# Shaping a nanobody against a bacterial DsrE family protein

The target is a bacterial DsrE family protein with the sequence: MAEELKLLIHVAQKERWDIATKNALNFLKTAKEGETLKVVLIANGDSVTRCTKCDRALFDNLKQLVLDGGKVFLCENSLRNFEIPKSRLPEVFDTVPAAIRALVDYQRDGWIYVRP

The starting binder is a nanobody with the sequence: QVQLVESGGGLVQAGGSLRLSCAASGFTFSNNNMGWYRQAPGKEREFVAAIFARGGSTYYADSVKGRFTISRDNAKNTVYLQMNSLKPEDTAVYYCAVNKFNPSNPRDFGIYWGQGTQVTVSS

This is the structural model for those sequences.
């Protein structure tokens, strides 16, 4: 039976995007035979303010992460607090209504929490 | 239950064209990124093209840029791959894929694959 490894990375500060994204990419490269690896980034707080003007290196890494099967969610409450409309977000981002609730829901489903 | 059914593969001479289709069901098609991957005999599966749900942006592997075009029709729940100027090295089984997510259900998350369609390019 294949083993599923599920990584949940919390991005709470805008300065942590680069290492969080690289951690996710590196994790996906560690698959052993018979393993299925999944990774989700959930971002809240001021981390969402970097998402409308990602530098190229961050955007390219996020694009690669999504192409490799990862998902990147931004907190809608945080976006509203910073007055960022969903229409201004690059396509690599999706949203969840409330990041804290999503963090609970994922952890209850066996995702392992990491905050880089 | 995600279902992805590829069609349109076949034998074609080098320089020719093929259009692959992938009919999708079992998930909200318009909310999910779609992609094409391929696997040649003895090689690992490799990325070919992707189309994002939001904005419709497309991305391609360097080996196919300018020759292949991915598109989607949300009304028909179908993603396409137009392959022009085909080369023998494009010979592979082509897989449709969805990078599925459901914000209400963490268990419903990941990449799902079709069964594949064979493309053979003869010289």
């Amino acid at each position: 039976m294949a083993e599923e490894l599920k990584l949940l990375i919390h991005v709470a500060q805008k300065e942590r995007w680069d290492i969080a994204t690289k951690n996710a990419l590196n994790f996906l490269k560690t698959a052993k035979e018979g393993e299925t690896l999944k990774v989700v980034l959930i971002a809240n707080g001021d981390s969402v303010t970097r998402c409308t003007k990602c530098d190229r290196a961050l955007f390219d890494n996020l694009k690669q992460l999504v192409l490799d099967g990862g998902k990147v969610f931004l907190c809608e409450n945080s976006l509203r607090n910073f007055e960022i409309p969903k229409s201004r977000l690059p396509e690599v981002f999706d949203t969840v209504p409330a990041a804290i609730r999503a963090l609970v829901d994922y952890q209850r489903d066996g995702w392992i929490y990491v905050r880089p | 239950q995600v279902q992805l059914v590829e069609s349109g593969g076949g034998l074609v001479q080098a320089g020719g064209s093929l259009r692959l289709s992938c009919a999708a069901s079992g998930f909200t098609f318009s909310n999910n990124n779609m992609g094409w991957y391929r696997q040649a005999p003895g090689k690992e599966r490799e990325f070919v093209a992707a189309i994002f749900a939001r904005g419709g942006s497309t991305y391609y592997a360097d080996s196919v840029k300018g020759r292949f075009t991915i598109s989607r029709d949300n009304a028909k729940n179908t993603v396409y791959l137009q392959m022009n100027s085909l080369k023998p090295e494009d010979t592979a089984v082509y897989y449709c894929a969805v990078n599925k997510f459901n914000p209400s259900n963490p268990r419903d998350f990941g990449i799902y694959w079709g069964q594949g369609t064979q493309v053979t390019v003869s010289s």

The site on the target spans a helix bearing K63, V66 and L67, a loop from L89 to F93, strands bearing K38, V40, K71 and F73, and another helix bearing D105, Y106 and D109. The nanobody meets the first helix and the loop with its framework and its second binding loop, CDR2, while CDR3 reaches across the strands to the other helix. Residues are numbered sequentially along each chain, not by an antibody scheme.

All structures and binding effects here come from computation, not experiment. Each round mutates the best design so far and is judged against it.

## CDR3 across the strands and helix

Round 1 makes the mutation N99V. Binder N99 hydrogen bonds to the backbone of target V66 and G70, rests against G69 and K71, and bonds to K71 through its own backbone. The N99V variant is a keeper, predicted to bind the target better, and becomes the best design so far. Valine still lies against target G69 and K71, although the hydrogen bonds are gone. A polar group must shed water to enter an interface, and the asparagine's bonds may not repay that cost.

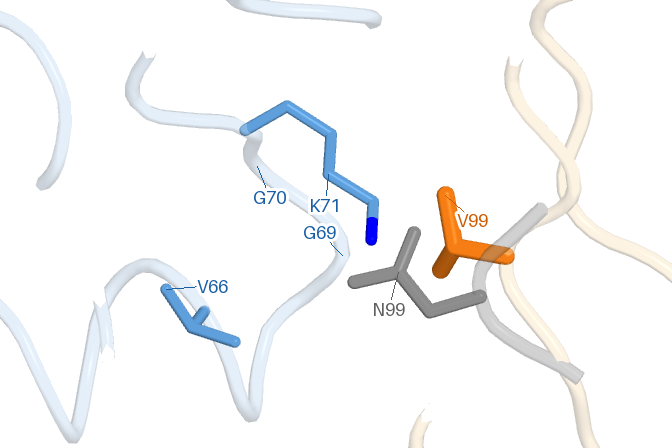
N99V beside target V66, G69, G70 and K71, with the old side chain gray, the new one orange and the target residues blue. Only one of the repeated predictions is pictured each time, with dashes for its possible hydrogen bonds; the text counts only contacts that most of the models share.

Round 2 tries P106I/I111S. Binder P106 sits against target D105, Y106 and D109, and binder I111 covers target G69. Within the binding region, this pair is predicted to disfavor binding strongly, and it is set aside. The variant cannot be placed reliably on the target. Losing proline's rigidity or isoleucine's nonpolar surface could be responsible, but the two cannot be separated.

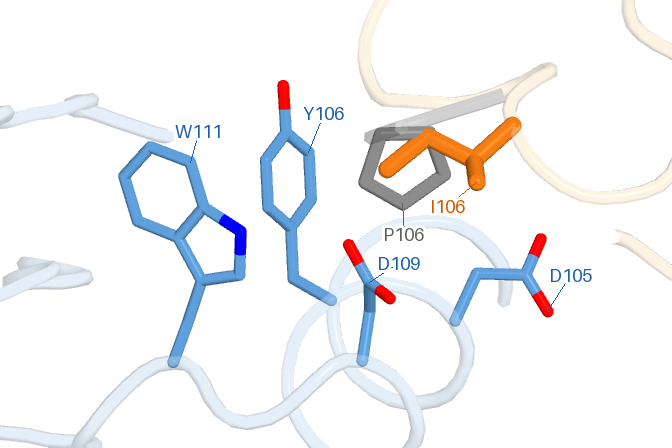
P106I with target D105, Y106, D109 and W111.

## The CDR2 and CDR3 contact patches

Round 3 introduces F52W/F109Y. Binder F52 lies against target V66, E91 and V92. Binder F109 nestles among target K38, V40, K71 and W111, with its backbone hydrogen bonded to K38. In the prediction, F52W/F109Y behaves as a severely compromised binder and is discarded. No dependable bound arrangement emerges. Both rings gain bulk and a polar group, which one or both sites may accommodate poorly.

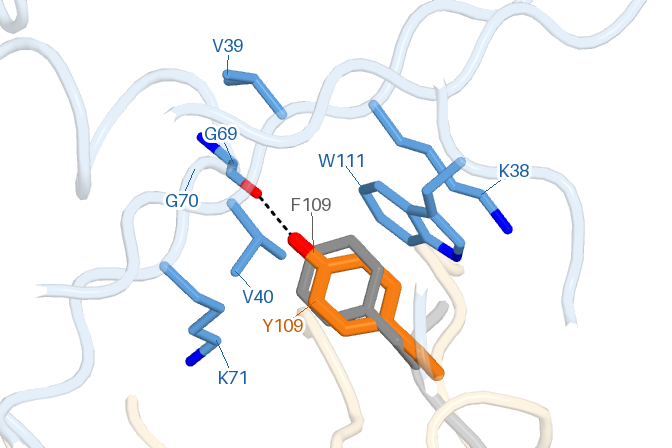
F109Y among target residues including K38, V40, K71 and W111.

Round 4 tests R54L. Binder R54 hydrogen bonds to the backbone of target L89, P90 and F93 and leans on E91. It seems from the modelling that R54L binds far less strongly than the best design so far, so arginine stays. The variant's position on the target is uncertain. Arginine can donate hydrogen bonds to neighboring backbone carbonyls and leucine's side chain cannot, so the mutation probably removes an anchor on the target loop.

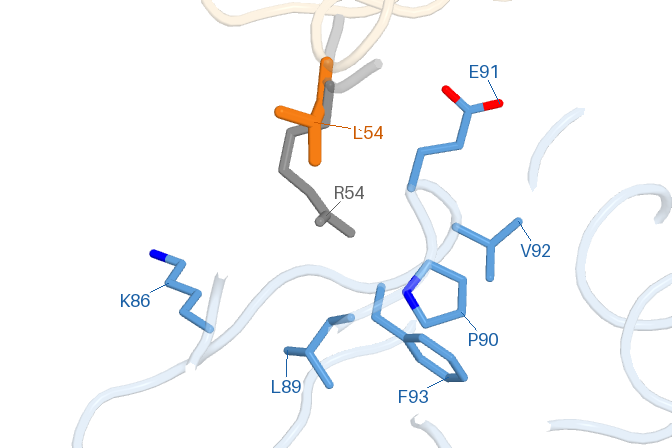
R54L beside target K86 and the stretch from L89 to F93.

Round 5 makes Y59F/R107W. Binder Y59 rests on target K63 and hydrogen bonds to E91, while binder R107 forms a salt bridge with target D109. Carrying Y59F/R107W, the binder is greatly impaired in predicted binding, and neither mutation is kept. The modelled complex is too uncertain to show new contacts. Phenylalanine lacks the hydroxyl that bonds to target E91, but the bulky tryptophan could equally be the cause.

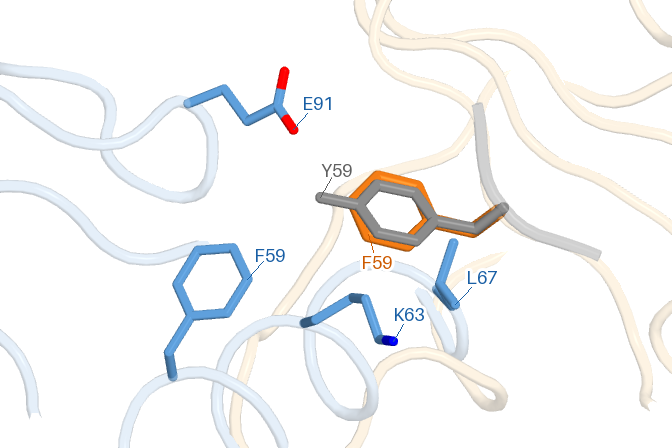
Y59F near target F59, K63, L67 and E91, with the variant superimposed on the earlier design's pose.

## The CDR3 face and its surroundings

Round 6 tries P106Y, replacing the proline that touches target D105, Y106 and D109. The variant is one to drop, as it is computed to bind worse. The new tyrosine reaches target F73, V96, A102 and Y106, hydrogen bonds to D105, and bonds through its backbone to target Y106. Binder F52 and R107 gain contact with target L67 and D105, respectively, while binder F109 stops resting against target K38. The richer contacts do not explain the decline, although fitting the ring may carry a cost elsewhere in the loop.

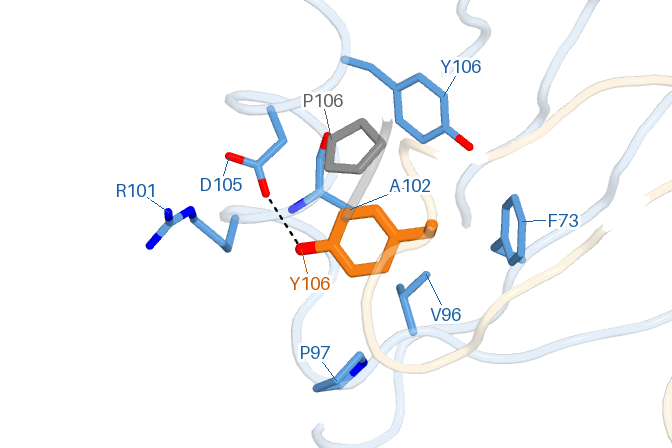
P106Y near target F73, V96, A102, D105 and Y106, with the old binder superimposed on the new pose.

Round 7 introduces S104E/F109W. Binder S104 only grazes target D105, whereas binder F109 sits among target K38, V40, K71 and W111. These mutations are predicted to disfavor binding and are left behind. Binder E104 and P103 now meet target P97 and F73, respectively. Binder W109 retains target V40, K71 and W111 but loses both the packing and the backbone bond to K38. The larger ring may displace the loop, though the added charge could also matter.

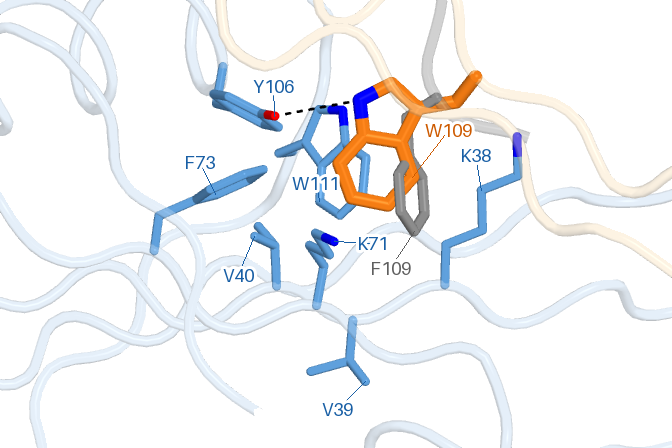
F109W among target residues including K38, V40, K71, F73 and W111.

Round 8 tests G56R/F109R. Binder G56 lies just within reach of target E91, and binder F109 occupies the patch around target V40 and W111. G56R/F109R behaves computationally as a much weaker binder and is rejected. It has no well-defined position on the target. A charged group probably suits that largely nonpolar patch poorly, but replacing a flexible glycine could also disturb CDR2.

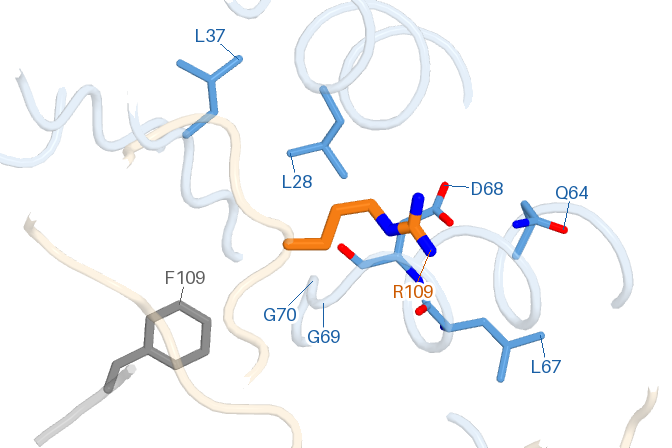
F109R with target L28, L37, Q64 and L67 to G70, with the variant superimposed on the earlier design's pose.

Round 9 makes I111L at the binder residue covering target G69. The variant appears in the prediction to bind less strongly than the best design so far, so isoleucine remains. Leucine merely brushes target D68, and binder V99 loses contact with target K71. Because the two side chains are isomers, the likely explanation is shape: branching close to the backbone seems to fit better over the target's glycine.

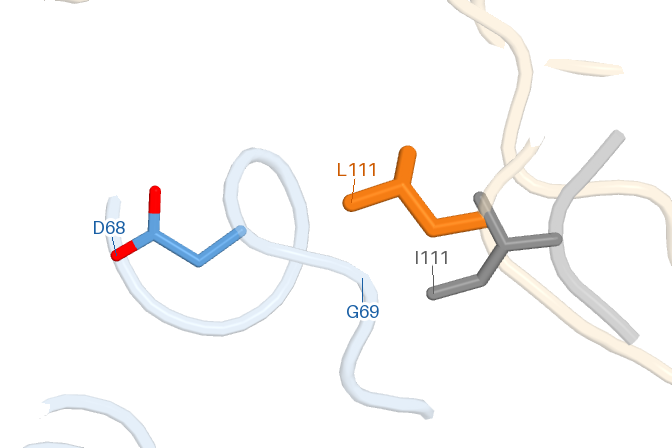
I111L beside target D68 and G69.

Round 10 tries V99Y/P106Y. Binder V99 touches target G69 and K71, and binder P106 touches target D105, Y106 and D109. Carrying both tyrosines, the binder is improved in predicted binding and becomes the best design so far. Binder Y99 lies against target L67 and hydrogen bonds to its backbone. Binder Y106 makes the same contacts as in round 6, and binder R107 again gains target D105.

The comparison with round 6 is instructive, since the two variants differ only at position 99. V99Y turns a predicted loss into a gain, perhaps by securing one end of CDR3 so that the other tyrosine sits more favorably. Whether V99Y would help alone is untested.

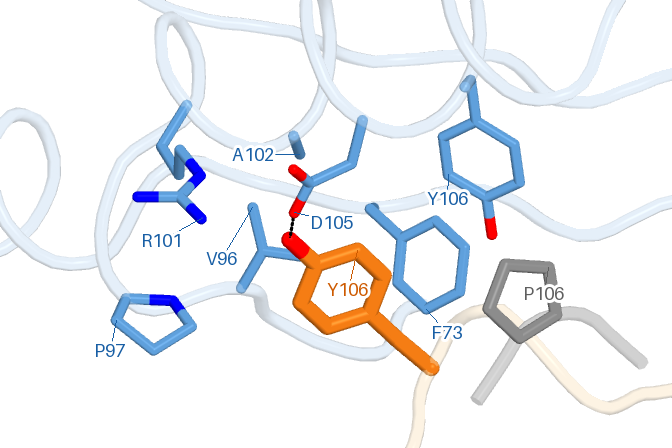
P106Y with target F73, V96, A102, D105 and Y106, with the old binder overlaid on the new pose.

Round 11 introduces F109A. Binder F109 now contacts target K38, V40, K71, Y106 and W111 and retains its backbone bond to K38. This variant is one to drop, with far worse predicted binding. Alanine makes no lasting contact with the target. Binder Y99 gains a backbone bond to target K71, and binder Y106 trades packing against target F73 for D105. This single mutation isolates position 109 and suggests that filling the patch is central to the interface.

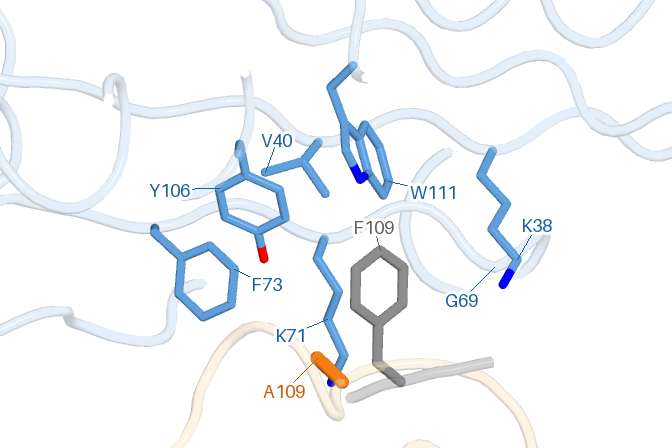
F109A among target residues including K38, V40, K71, Y106 and W111.

Round 12 tests R107L. Binder R107 lies along target D105 and Y106 and forms a salt bridge with D109. R107L within the binding region is predicted to favor binding, and it joins the best design so far. Leucine rests against target Y106 and D109, and the binder's own Y106 gains packing against target D105. A salt bridge open to water often contributes little, so a compact nonpolar side chain against the helix may be worth more.

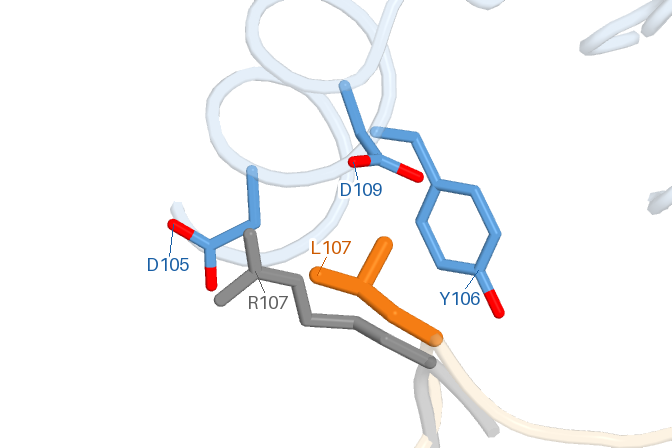
R107L beside target D105, Y106 and D109.

## Contacts with the target's loop and helices

Round 13 makes F52Y/R54K. Binder F52 touches target V66, L67 and E91, and binder R54 bonds to the backbone of target L89, P90, E91 and F93. In the model, F52Y/R54K behaves as a badly compromised binder and is not retained. Binder Y52 packs more widely and bonds to the backbone of target K63, and binder A50 gains target L67. Binder K54, however, only leans on target E91. Together with round 4, this suggests that arginine's hydrogen bonding matters beyond its charge, although F52Y may share the blame.

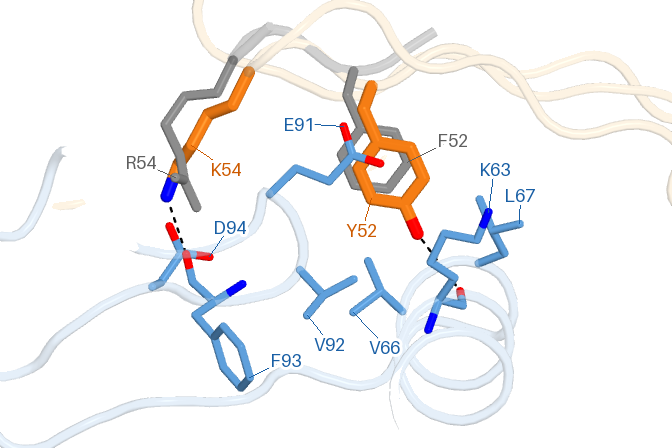
F52Y/R54K with target K63, V66, L67 and E91 to D94.

Round 14 tries Y106T. Binder Y106 spans target F73, V96, A102, D105 and Y106, with hydrogen bonds to the last two. It seems from the computation that Y106T binds less strongly than the best design so far, so tyrosine stays. Threonine keeps contact with target F73 and V96 and the backbone bond to target Y106, but loses the packing against the helix and the bond to D105. It is probably too short to bridge strands and helix fully.

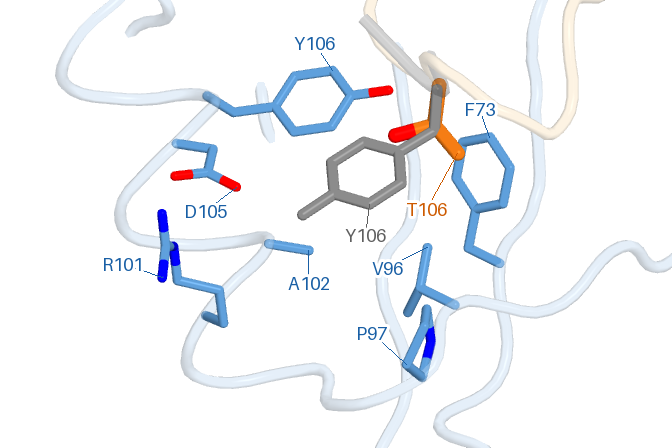
Binder Y106T near target F73, V96, A102, D105 and Y106.

## CDR1 and the aromatic residues of CDR3

Round 15 introduces N31I in CDR1, where binder N31 has no persistent contact with the target. Carrying N31I, the binder is essentially unchanged in predicted binding, and the mutation is not adopted. Isoleucine does not engage the target either, which probably explains the neutral result. Binder F109 loses its contact with target V40 at no evident cost.

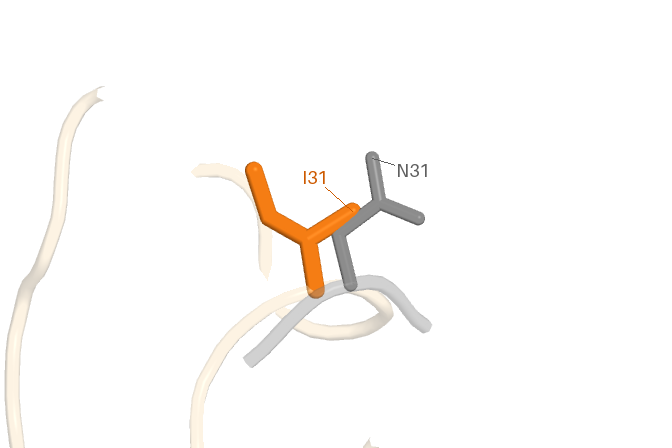
N31I, with no target residue near enough to be drawn.

Round 16 tests N31I/F101Y. Binder N31 stands apart from the target, while binder F101 lies against target K71, F73 and D94. The variant brings no clear predicted gain or loss, and the best design so far stands. Binder I31 remains unengaged, and Y101 keeps the same partners, suggesting that its hydroxyl is tolerated but adds little. Binder Y99 loses its bond to the backbone of target L67.

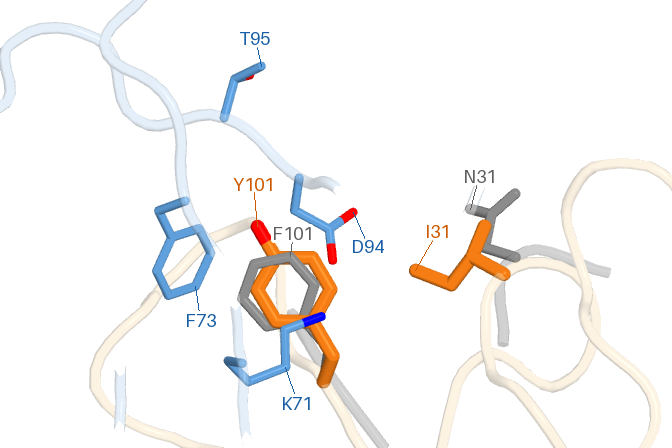
N31I/F101Y, with target K71, F73, D94 and T95.

Round 17 makes Y106G, removing the binder ring that spans target F73, V96, A102, D105 and Y106. Y106G is predicted to disfavor binding greatly and is discarded. Glycine forms only backbone hydrogen bonds, to target D109 and W111. Binder R54 and Y99 also lose their bonds to the backbone of target E91 and L67, respectively. The loss of packing, together with a more flexible loop, may unsettle the wider interface.

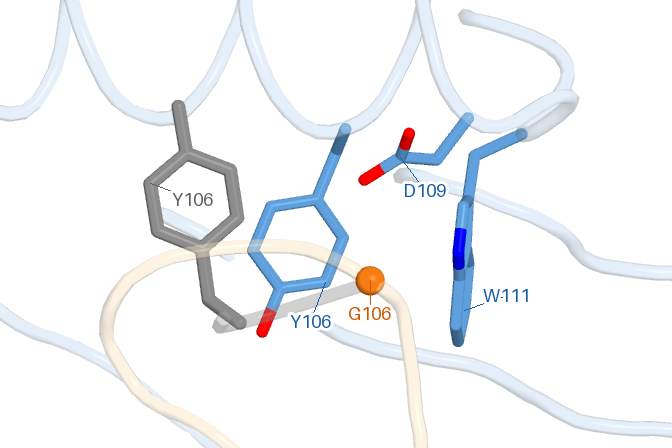
Binder Y106G near target Y106, D109 and W111, with the old binder superimposed on the new pose.

## The whole interface

The best design overall comes from round 12. It carries N99Y/P106Y/R107L relative to the starting nanobody and is predicted to bind far better, with a confidently modelled interface.

Its sequence is: QVQLVESGGGLVQAGGSLRLSCAASGFTFSNNNMGWYRQAPGKEREFVAAIFARGGSTYYADSVKGRFTISRDNAKNTVYLQMNSLKPEDTAVYYCAVYKFNPSNYLDFGIYWGQGTQVTVSS

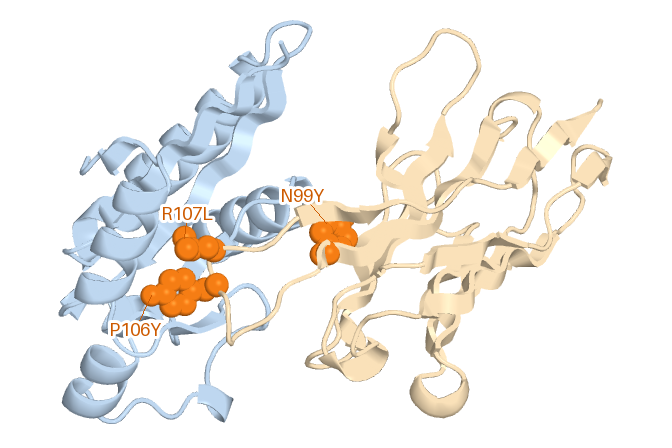
The final complex, with the target pale blue, the binder pale orange and the side chains of N99Y/P106Y/R107L as orange spheres.

The predictions favor a binder that holds the target's L89 to F93 loop with hydrogen bonds and covers the strands and helices with aromatic and nonpolar side chains. The clearest anchors are binder R54, which bonds to the loop backbone, and binder F109, which fills the patch around target V40 and W111. In CDR3, the predictions also favor tyrosines at 99 and 106 together, leucine over arginine at 107, and isoleucine over leucine at 111. Binder position 101 accepts phenylalanine or tyrosine, and isoleucine at 31 offers no advantage.

Binder F52 and Y59 are reasonable to preserve, although they are changed only alongside other mutations. Binder Y37, F47 and S57 also contact the target but remain untested. The predictions argue against replacing binder R54, stripping the ring from F109, or shrinking binder Y106 once Y99 is present, and no variant with a larger or charged residue at 109 fares well. They also caution against choosing a side chain for its hydrogen bonds or salt bridge alone, since on the CDR3 side of this interface nonpolar fit can matter more.